The binder covers a surface made of exposed strands and the helices beside them, on a xylose isomerase-like TIM barrel domain-containing protein from Candidatus Lokiarchaeota archaeon. The strands offer backbone hydrogen bonds, and around them lie hydrophobic patches broken by a few charged side chains.

Target sequence: MELGISSLGHIIEYGLSKNYENLVDLILKTSEDCLNFAEANDIKIVELLLDPPEVIKDENKQKFIDLVNAYSLKKQIHGPFIDVNLCTHNDIISNASVESYLKTARICKDIGVNILTIHPGLANFLINSIRDYNKVQLAKSIHKLLNSINNSNINICL

The starting design, a 76-residue minibinder: MPKGLHVMVVAKKKGKKPEFSFKLFIADPDDALEELEDENFDFKVDSPDLTDEEPTPEEIKEARKLIKEFLKKYKN

In silico complex, binder last:
């Protein structure tokens, strides 16, 4: 077993202190601080939260790749979980959530990260019988995601 | 230095066993050490490869030990 650290704690700290200019800056600063903390404490594994992944595009995508690859420790990516819901019976939201995870998976591939953690979303807590639809939708969403990445070296974690 | 830490322990893959990730958010190291002494403490567990397999009590105990050891070093 090995100790790891995720950037979630760093994101919350920078967010609460308002020590960021925009969402790209937040992701880059917190990822760098998390990687530096891991090195300083002999932690071999880092999980970086990409939320939202859509802001990591164009030149900012290359900045993120270069940052992460400057460190030799093992990296993992956690996909978005705030504004996504893979299991929702609302097909518009579920399909958008799949698309957001596909964008995250593309970034994983470009870095060379093999582990992507996803979140199933929130099932209906008001009506138990609707949860059967949430189960069906989650399975559909996961099949869409797996089919789109089946030729990549990415393992999905839940 | 961040005020809150989100630590994890990753179980190495052995044969066909999945790599579990045991996660804990730590706002205060002393409070976290006290919680980790509670036998009813539960981790958030991430399971790779969409497996139904559950972590063993021995894996849970080892994850608690690694986080306790880190927290004791980090406080100093």
């Amino acid at each position: 077993m090995e100790l790891g650290i995720s950037s979630l704690g760093h994101i919350i700290e920078y967010g609460l202190s308002k020590n960021y200019e925009n969402l790209v800056d937040l992701i880059l600063k917190t990822s760098e601080d998390c990687l530096n903390f891991a090195e300083a404490n002999d932690i071999k594994i880092v999980e970086l939260l990409l939320d939202p992944p859509e802001v990591i595009k164009d030149e900012n995508k290359q900045k993120f790749i270069d940052l992460v690859n400057a460190y030799s420790l093992k990296k993992q990516i956690h996909g978005p979980f705030i504004d996504v819901n893979l299991c929702t019976h609302n097909d518009i939201i579920s399909n958008a959530s799949v698309e957001s995870y596909l964008k995250t998976a593309r970034i994983c591939k470009d870095i060379g990260v093999n582990i992507l953690t996803i979140h199933p979303g929130l099932a209906n807590f008001l009506i138990n019988s609707i949860r059967d639809y949430n189960k069906v939708q989650l399975a559909k969403s996961i099949h869409k995601l797996l089919n789109s990445i089946n030729n990549s070296n990415i393992n999905i974690c839940l | 230095m961040p005020k809150g830490l989100h630590v994890m322990v990753v179980a190495k893959k052995k044969g066909k066993k999945p790599e579990f990730s045991f996660k804990l958010f730590i706002a205060d190291p002393d409070d976290a050490l006290e919680e980790l002494e509670d036998e009813n403490f539960d981790f958030k567990v991430d399971s790779p490869d969409l497996t139904d397999e559950e972590p063993t009590p021995e894996e849970i105990k080892e994850a608690r030990k690694l986080i306790k050891e880190f927290l004791k070093k980090y406080k100093n």

The binder's first strand pairs with the target's E2, G4 and S6, while its third strand and the following loop pair with the target's L158 and I156. Its second strand supplies salt bridges, and its second helix lies over the target's M1, L3, F37 and I43.

All structures and binding effects here are computed, not measured. Each mutant is made from, and compared with, the working design, meaning the best one so far.

## Mutant 1: L5I, L50I, F70E

With L5I, L50I and F70E, the binder ranks far lower than the starting design. Its L5 originally rests on the target's F37, its L50 on L158, and its F70 on L3, F37 and I43. The mutant cannot be placed reliably on the target. Putting a charge into that last hydrophobic patch is the likeliest cause, though the leucine mutations may contribute.

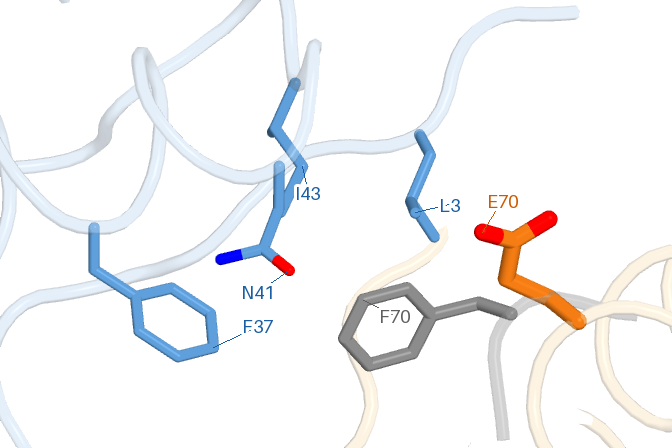
F70E laid onto the earlier design's pose, with the old side chain gray, the new one orange and the target's L3, F37, N41 and I43 blue. These views use one predicted model apiece and draw its polar contacts as dashes; the text counts only contacts that most of the models share.

## Mutant 2: K23L, I67V, F70V

Predicted binding is far weaker with K23L, I67V and F70V, and no convincing complex emerges. Leucine cannot reproduce the salt bridge from the binder's K23 to the target's E47. The two valines also shrink the helix surface facing the target's L3, so lost charge pairing and looser packing could both matter.

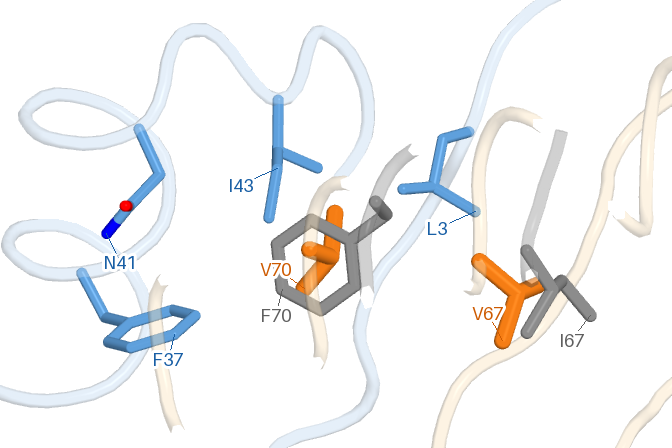
F70V and I67V beside the target's L3, F37, N41 and I43.

## Mutant 3: P2A, V9F, S47Q

The combination of P2A, V9F and S47Q ranks worse. The binder's larger F9 reaches the target's L3 as well as M1, but A2 gives up proline's packing on the target's H10, and Q47 loses the backbone pairing with the target's L158. Hydrogen bonds to the target's E13 and S6 also disappear. These losses seem to outweigh the added packing.

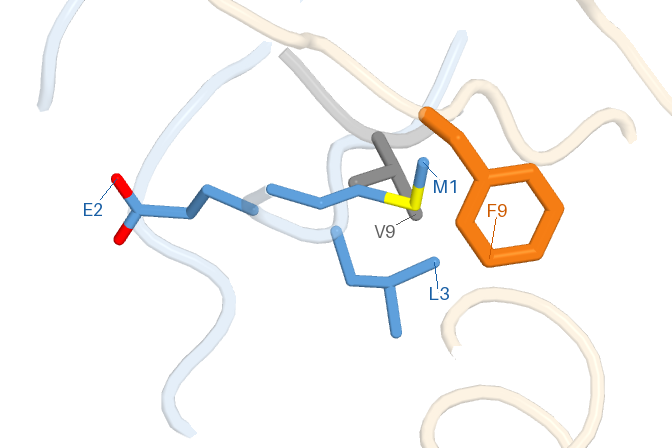
V9F with the target's M1, E2 and L3.

## Mutant 4: G4D, K23P, Y74Q

G4D, K23P and Y74Q make a poorer predicted binder. The new D4 settles against the target's G9, and Q74 trades aromatic packing on the target's F37 for a hydrogen bond to N41. Proline removes the salt bridge to the target's E47 and, having no backbone NH, may also unsettle the binder's second strand.

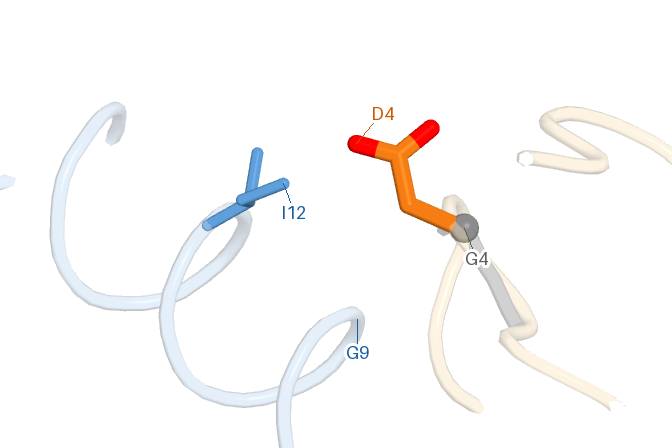
G4D near the target's G9 and I12.

## Mutant 5: H6F, F70Y

Together, H6F and F70Y are predicted to be deleterious. The binder's F6 keeps the backbone pairing and packing at the target's S6 and still touches L8, but cannot make histidine's side-chain hydrogen bond. Y70 stays on the target's L3 and I43 while losing F37. Either mutation could be responsible.

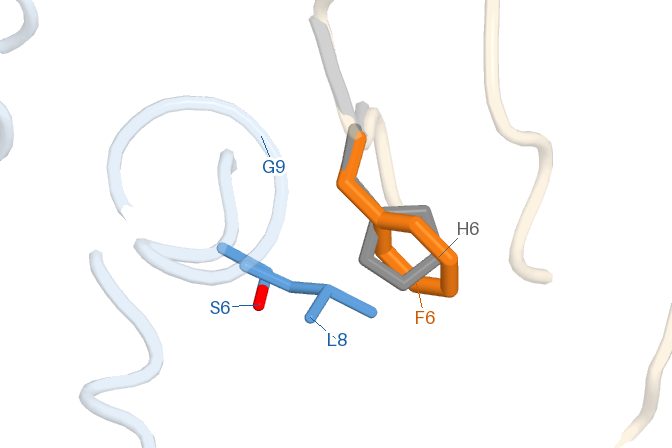
H6F alongside the target's S6, L8 and G9.

## Mutant 6: L5M, V7M, F70Y

The mutant carrying L5M, V7M and F70Y ranks lower. Its methionines add packing on the target's I5 and L3, yet Y70 again leaves the target's F37, this time touching N41, and the binder's H6 loses its side-chain hydrogen bond. Tyrosine's hydroxyl may be a poor fit for the mostly nonpolar patch beneath the helix.

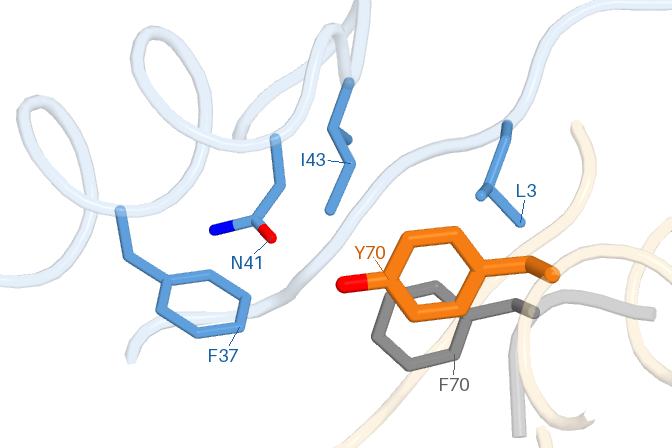
F70Y among the target's L3, F37, N41 and I43.

## Mutant 7: K3M, F25I

Predicted binding weakens with K3M and F25I. The binder's M3 only grazes the target's E13, where K3 makes a backbone hydrogen bond, and its neighbor P2 comes off the target's H10. I25 loses phenylalanine's contact with the target's G9 and I12, probably because the shorter, branched side chain cannot reach that helix.

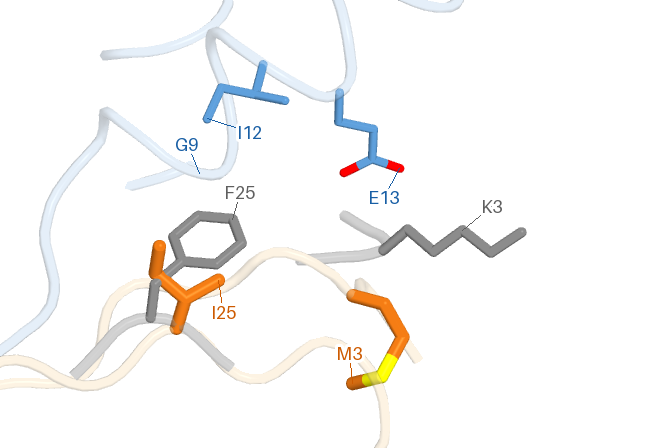
K3M and F25I with the target's G9, I12 and E13.

## Mutant 8: M1I, G4N, A63I

Introducing M1I, G4N and A63I gives a binder that ranks worse. N4 gains packing on the target's G9 and a backbone hydrogen bond to E13, and I63 sits more closely on the target's M1. Meanwhile, the binder's P2 and F25 lose packing on the target's H10 and G9. These mixed changes do not clearly explain the result.

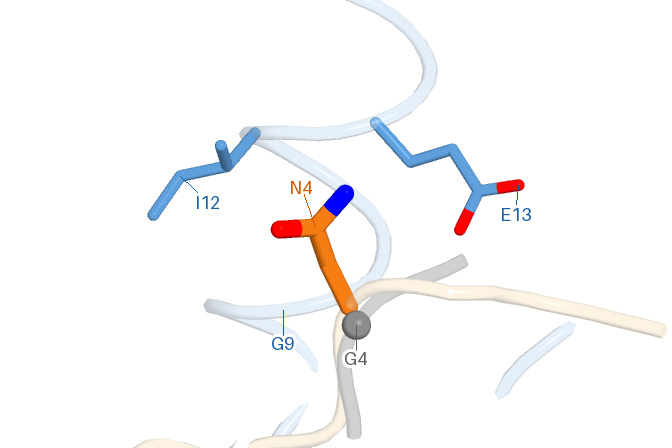
G4N facing the target's G9, I12 and E13.

## Mutant 9: M8T, F70N

M8T with F70N ranks far lower, leaving no dependable model of the complex. The binder's M8 normally pairs with the target's G4 and extends its side chain to E47. Threonine suits a strand but has less reach, while asparagine puts a small polar group where F70 covers hydrophobic residues. Both plausibly cost packing.

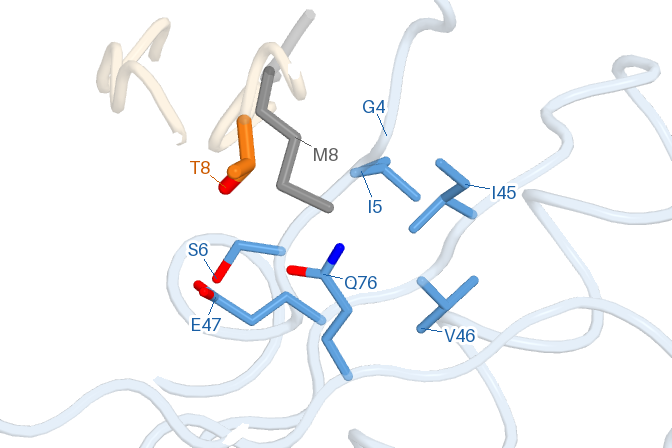
M8T over the target's G4, S6, I45 and E47.

## Mutant 10: F22Q, K23R, F70Y

F22Q, K23R and F70Y yield a much poorer predicted binder, so the starting design remains the working design. The mutant's position on the target is uncertain. Arginine preserves the charge that pairs with the target's E47, which makes the other mutations likelier causes: glutamine removes a ring from the target's M1, and tyrosine again alters the contact with the F37 patch.

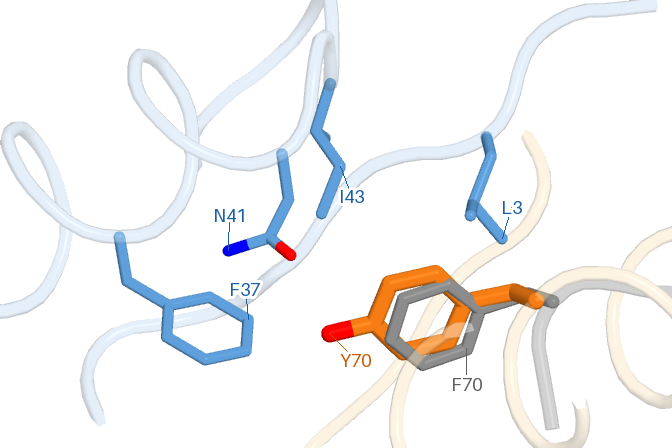
F70Y shown with the target's L3, F37, N41 and I43.

## Mutant 11: H6F, K17G, S21I

With H6F, K17G and S21I, the binder ranks higher and becomes the working design. Where serine makes no lasting contact, I21 brushes the target's Q76, I115, T117 and C157. Isoleucine also favors strands, so it may help in two ways. F6 keeps the backbone pairing with the target's S6 despite losing the side-chain hydrogen bond, and the binder's L5 gains packing on the target's I5. G17, like the lysine before it, stays off the interface. No single mutation can take the credit.

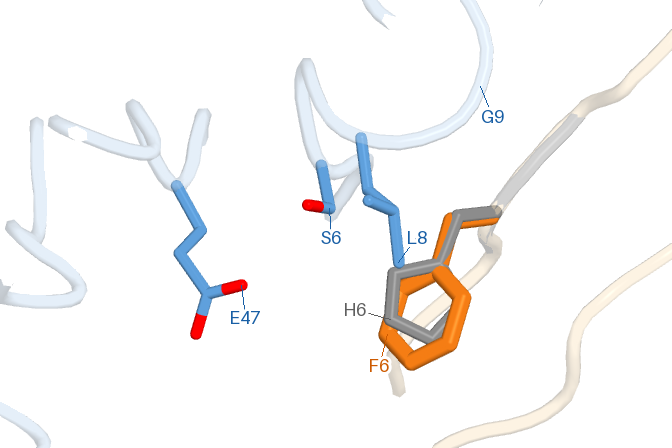
H6F beside the target's S6, L8, G9 and E47.

## Mutant 12: A11D, S47Q, A63L

The set A11D, S47Q and A63L is predicted to be strongly deleterious, with no trustworthy bound arrangement. Both alanines lie near the target's M1, where aspartate brings charge to a nonpolar contact and leucine could crowd it. S47Q changes a residue that pairs with the target's L158, a pairing also lost in mutant 3.

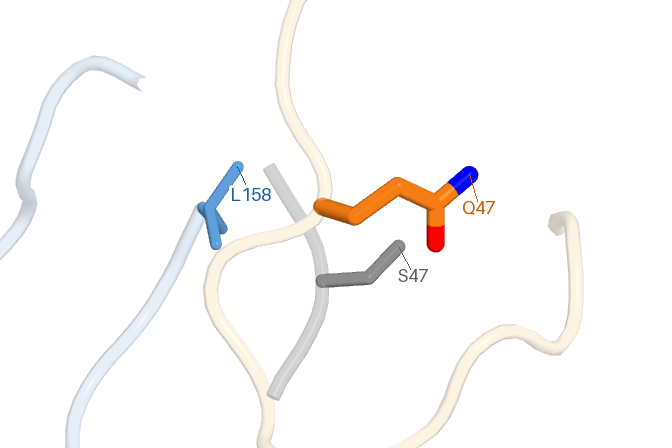
S47Q laid onto the earlier design's pose, next to the target's L158.

## Mutant 13: K3T, L5F, I21S

K3T, L5F and I21S rank below the working design. T3 forms a hydrogen bond to the target's E13, F5 touches the target's I5 and F37 just as leucine does, and the binder's E19 gains a salt bridge to the target's K74. The visible loss is at binder position 21, where serine gives up isoleucine's light contacts, suggesting that this side chain matters.

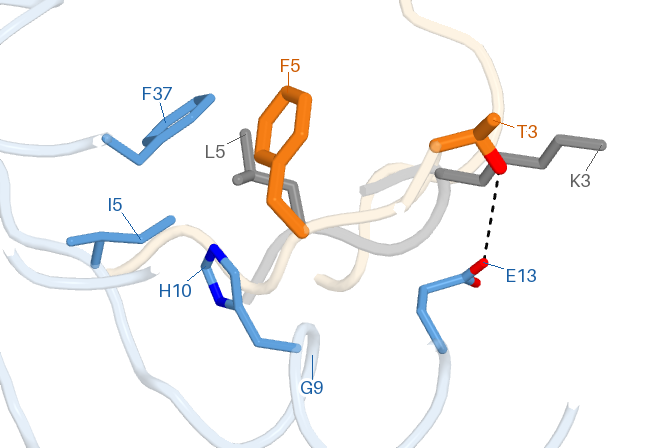
L5F and K3T with the target's I5, E13 and F37.

## Mutant 14: I21T, E59D

Predicted binding is weaker after I21T and E59D. D59 still lies against the target's M1, but T21 has no persistent contact with the patch around the target's I115 and C157. Threonine is branched and strand-friendly too, so isoleucine's extra size and hydrophobicity probably count, although E59D may share the blame.

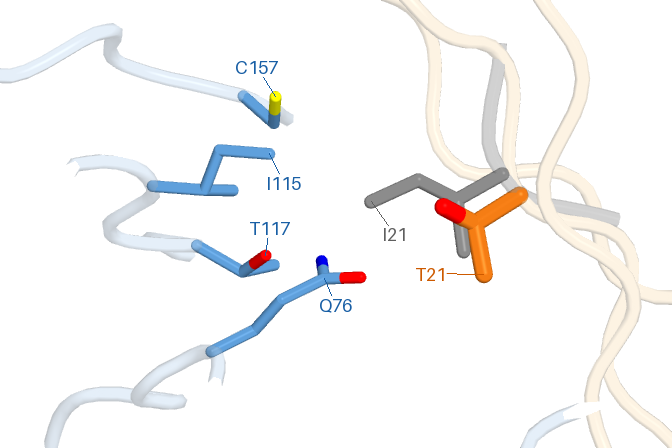
I21T opposite the target's Q76, I115, T117 and C157.

## Mutant 15: I21D, K23E, F25N

A binder with I21D, K23E and F25N ranks far worse. The salt bridge to the target's E47 is gone, and both new acidic side chains sit close to that glutamate. N25 also loses the ring's faint contact with the target's G9 and I12. Repulsion among the negative charges is a likely reason for the large drop.

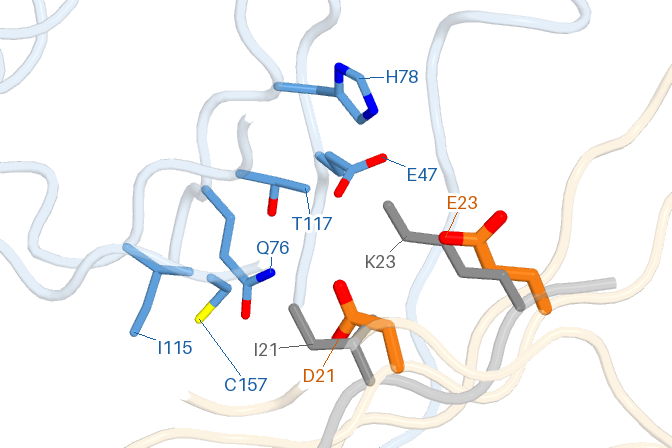
I21D and K23E near the target's E47, Q76, H78 and T117.

## Mutant 16: A11F, P48T, L50F

A11F, P48T and L50F make a better predicted binder, and all three are carried forward. In the preceding working design, L50 only skims the target's L146, whereas F50 nestles against I142, L146, I156 and L158. T48 closes onto the target's C157, and F11 keeps alanine's contact with the target's M1. Filling the hydrophobic space between helix and strand with F50 is a plausible main cause, though it is not tested alone.

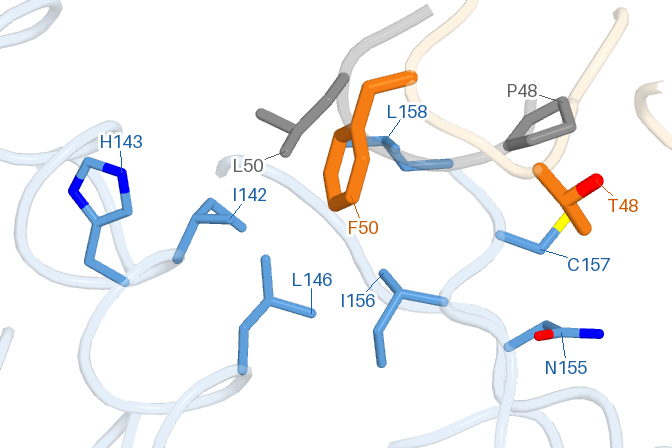
L50F and P48T with the target's I142, L146, I156, C157 and L158.

## Mutant 17: E19H, L66F, F70L

Predicted binding is much weaker with E19H, L66F and F70L, and the mutant has no well-defined placement. Histidine removes the negative charge that pairs with the target's K74. The binder's L66 normally fits against the target's M1, E2 and L3, where a ring may be too bulky. Leucine at binder position 70, though hydrophobic, may leave the neighboring patch underfilled.

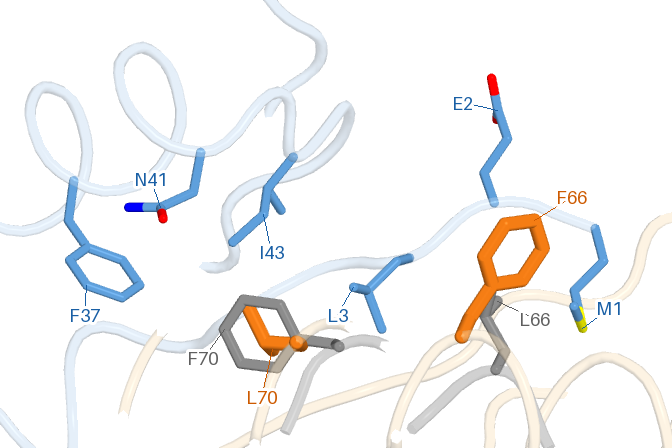
F70L and L66F against the target's M1, L3, F37 and I43.

## Mutant 18: G4Y, K23R

The pair G4Y and K23R is predicted to be beneficial and joins the working design. Glycine scarcely meets the target's G9, while Y4 spreads along the helix over G9, I12, E13 and L16. R23 retains the salt bridge to the target's E47 and adds a hydrogen bond to T117. The binder's F25 also gains packing on the target's I12, although the binder's M1 leaves F37 of the target. Both mutations add contacts, so either or both may help.

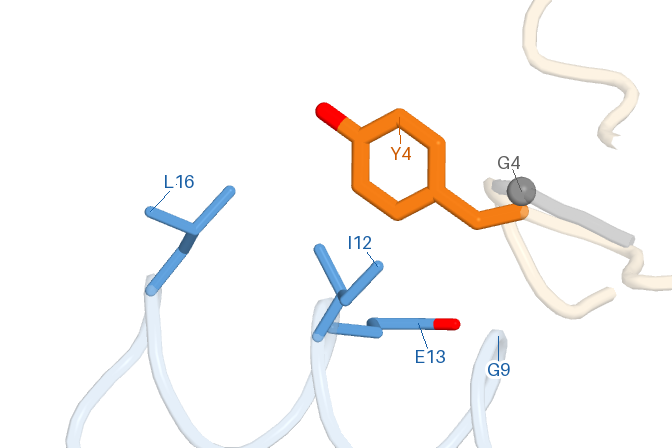
G4Y along the target's G9, I12, E13 and L16.

## The final design

Mutant 18 is the best overall, ranking far above the starting design with a confidently predicted interface. It carries G4Y, H6F, A11F, K17G, S21I, K23R, P48T and L50F.

Final sequence: MPKYLFVMVVFKKKGKGPEFIFRLFIADPDDALEELEDENFDFKVDSTDFTDEEPTPEEIKEARKLIKEFLKKYKN

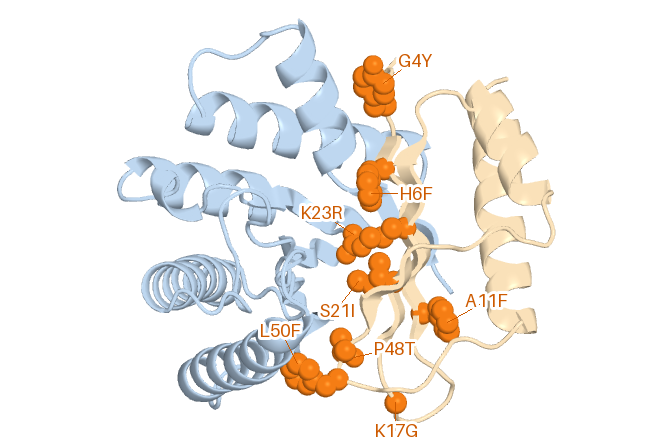
The final complex, with the target pale blue, the binder pale orange and side chains that differ from the start as orange spheres.

## What this target wants

The predictions favor a binder that pairs with the target's strands and covers the hydrophobic patches beside them. Binder positions 6, 8 and 10 bond to the backbone of the target's S6, G4 and E2, and the binder's S47 does the same at the target's L158. Because mutations come in groups, the side-chain preferences are inferences.

Aromatic rings are favored at three binder sites: Y4 along the target's helix from G9 to L16, F50 among the target's I142, L146, I156 and L158, and F70 over the target's L3, F37 and I43. Every mutant replacing F70 ranks lower, even with tyrosine or leucine. On the binder's second strand, the predictions favor hydrophobic I21, a positive charge at 23 facing the target's E47, and keeping E19 and F25.

They disfavor acidic residues near the target's E47, proline in the binder's second strand, glutamine at binder position 47, and polar replacements at binder positions 11 and 22 near the target's M1. Extra packing appears most useful when the strand pairing, the salt bridge to the target's E47 and the binder's F70 all stay in place.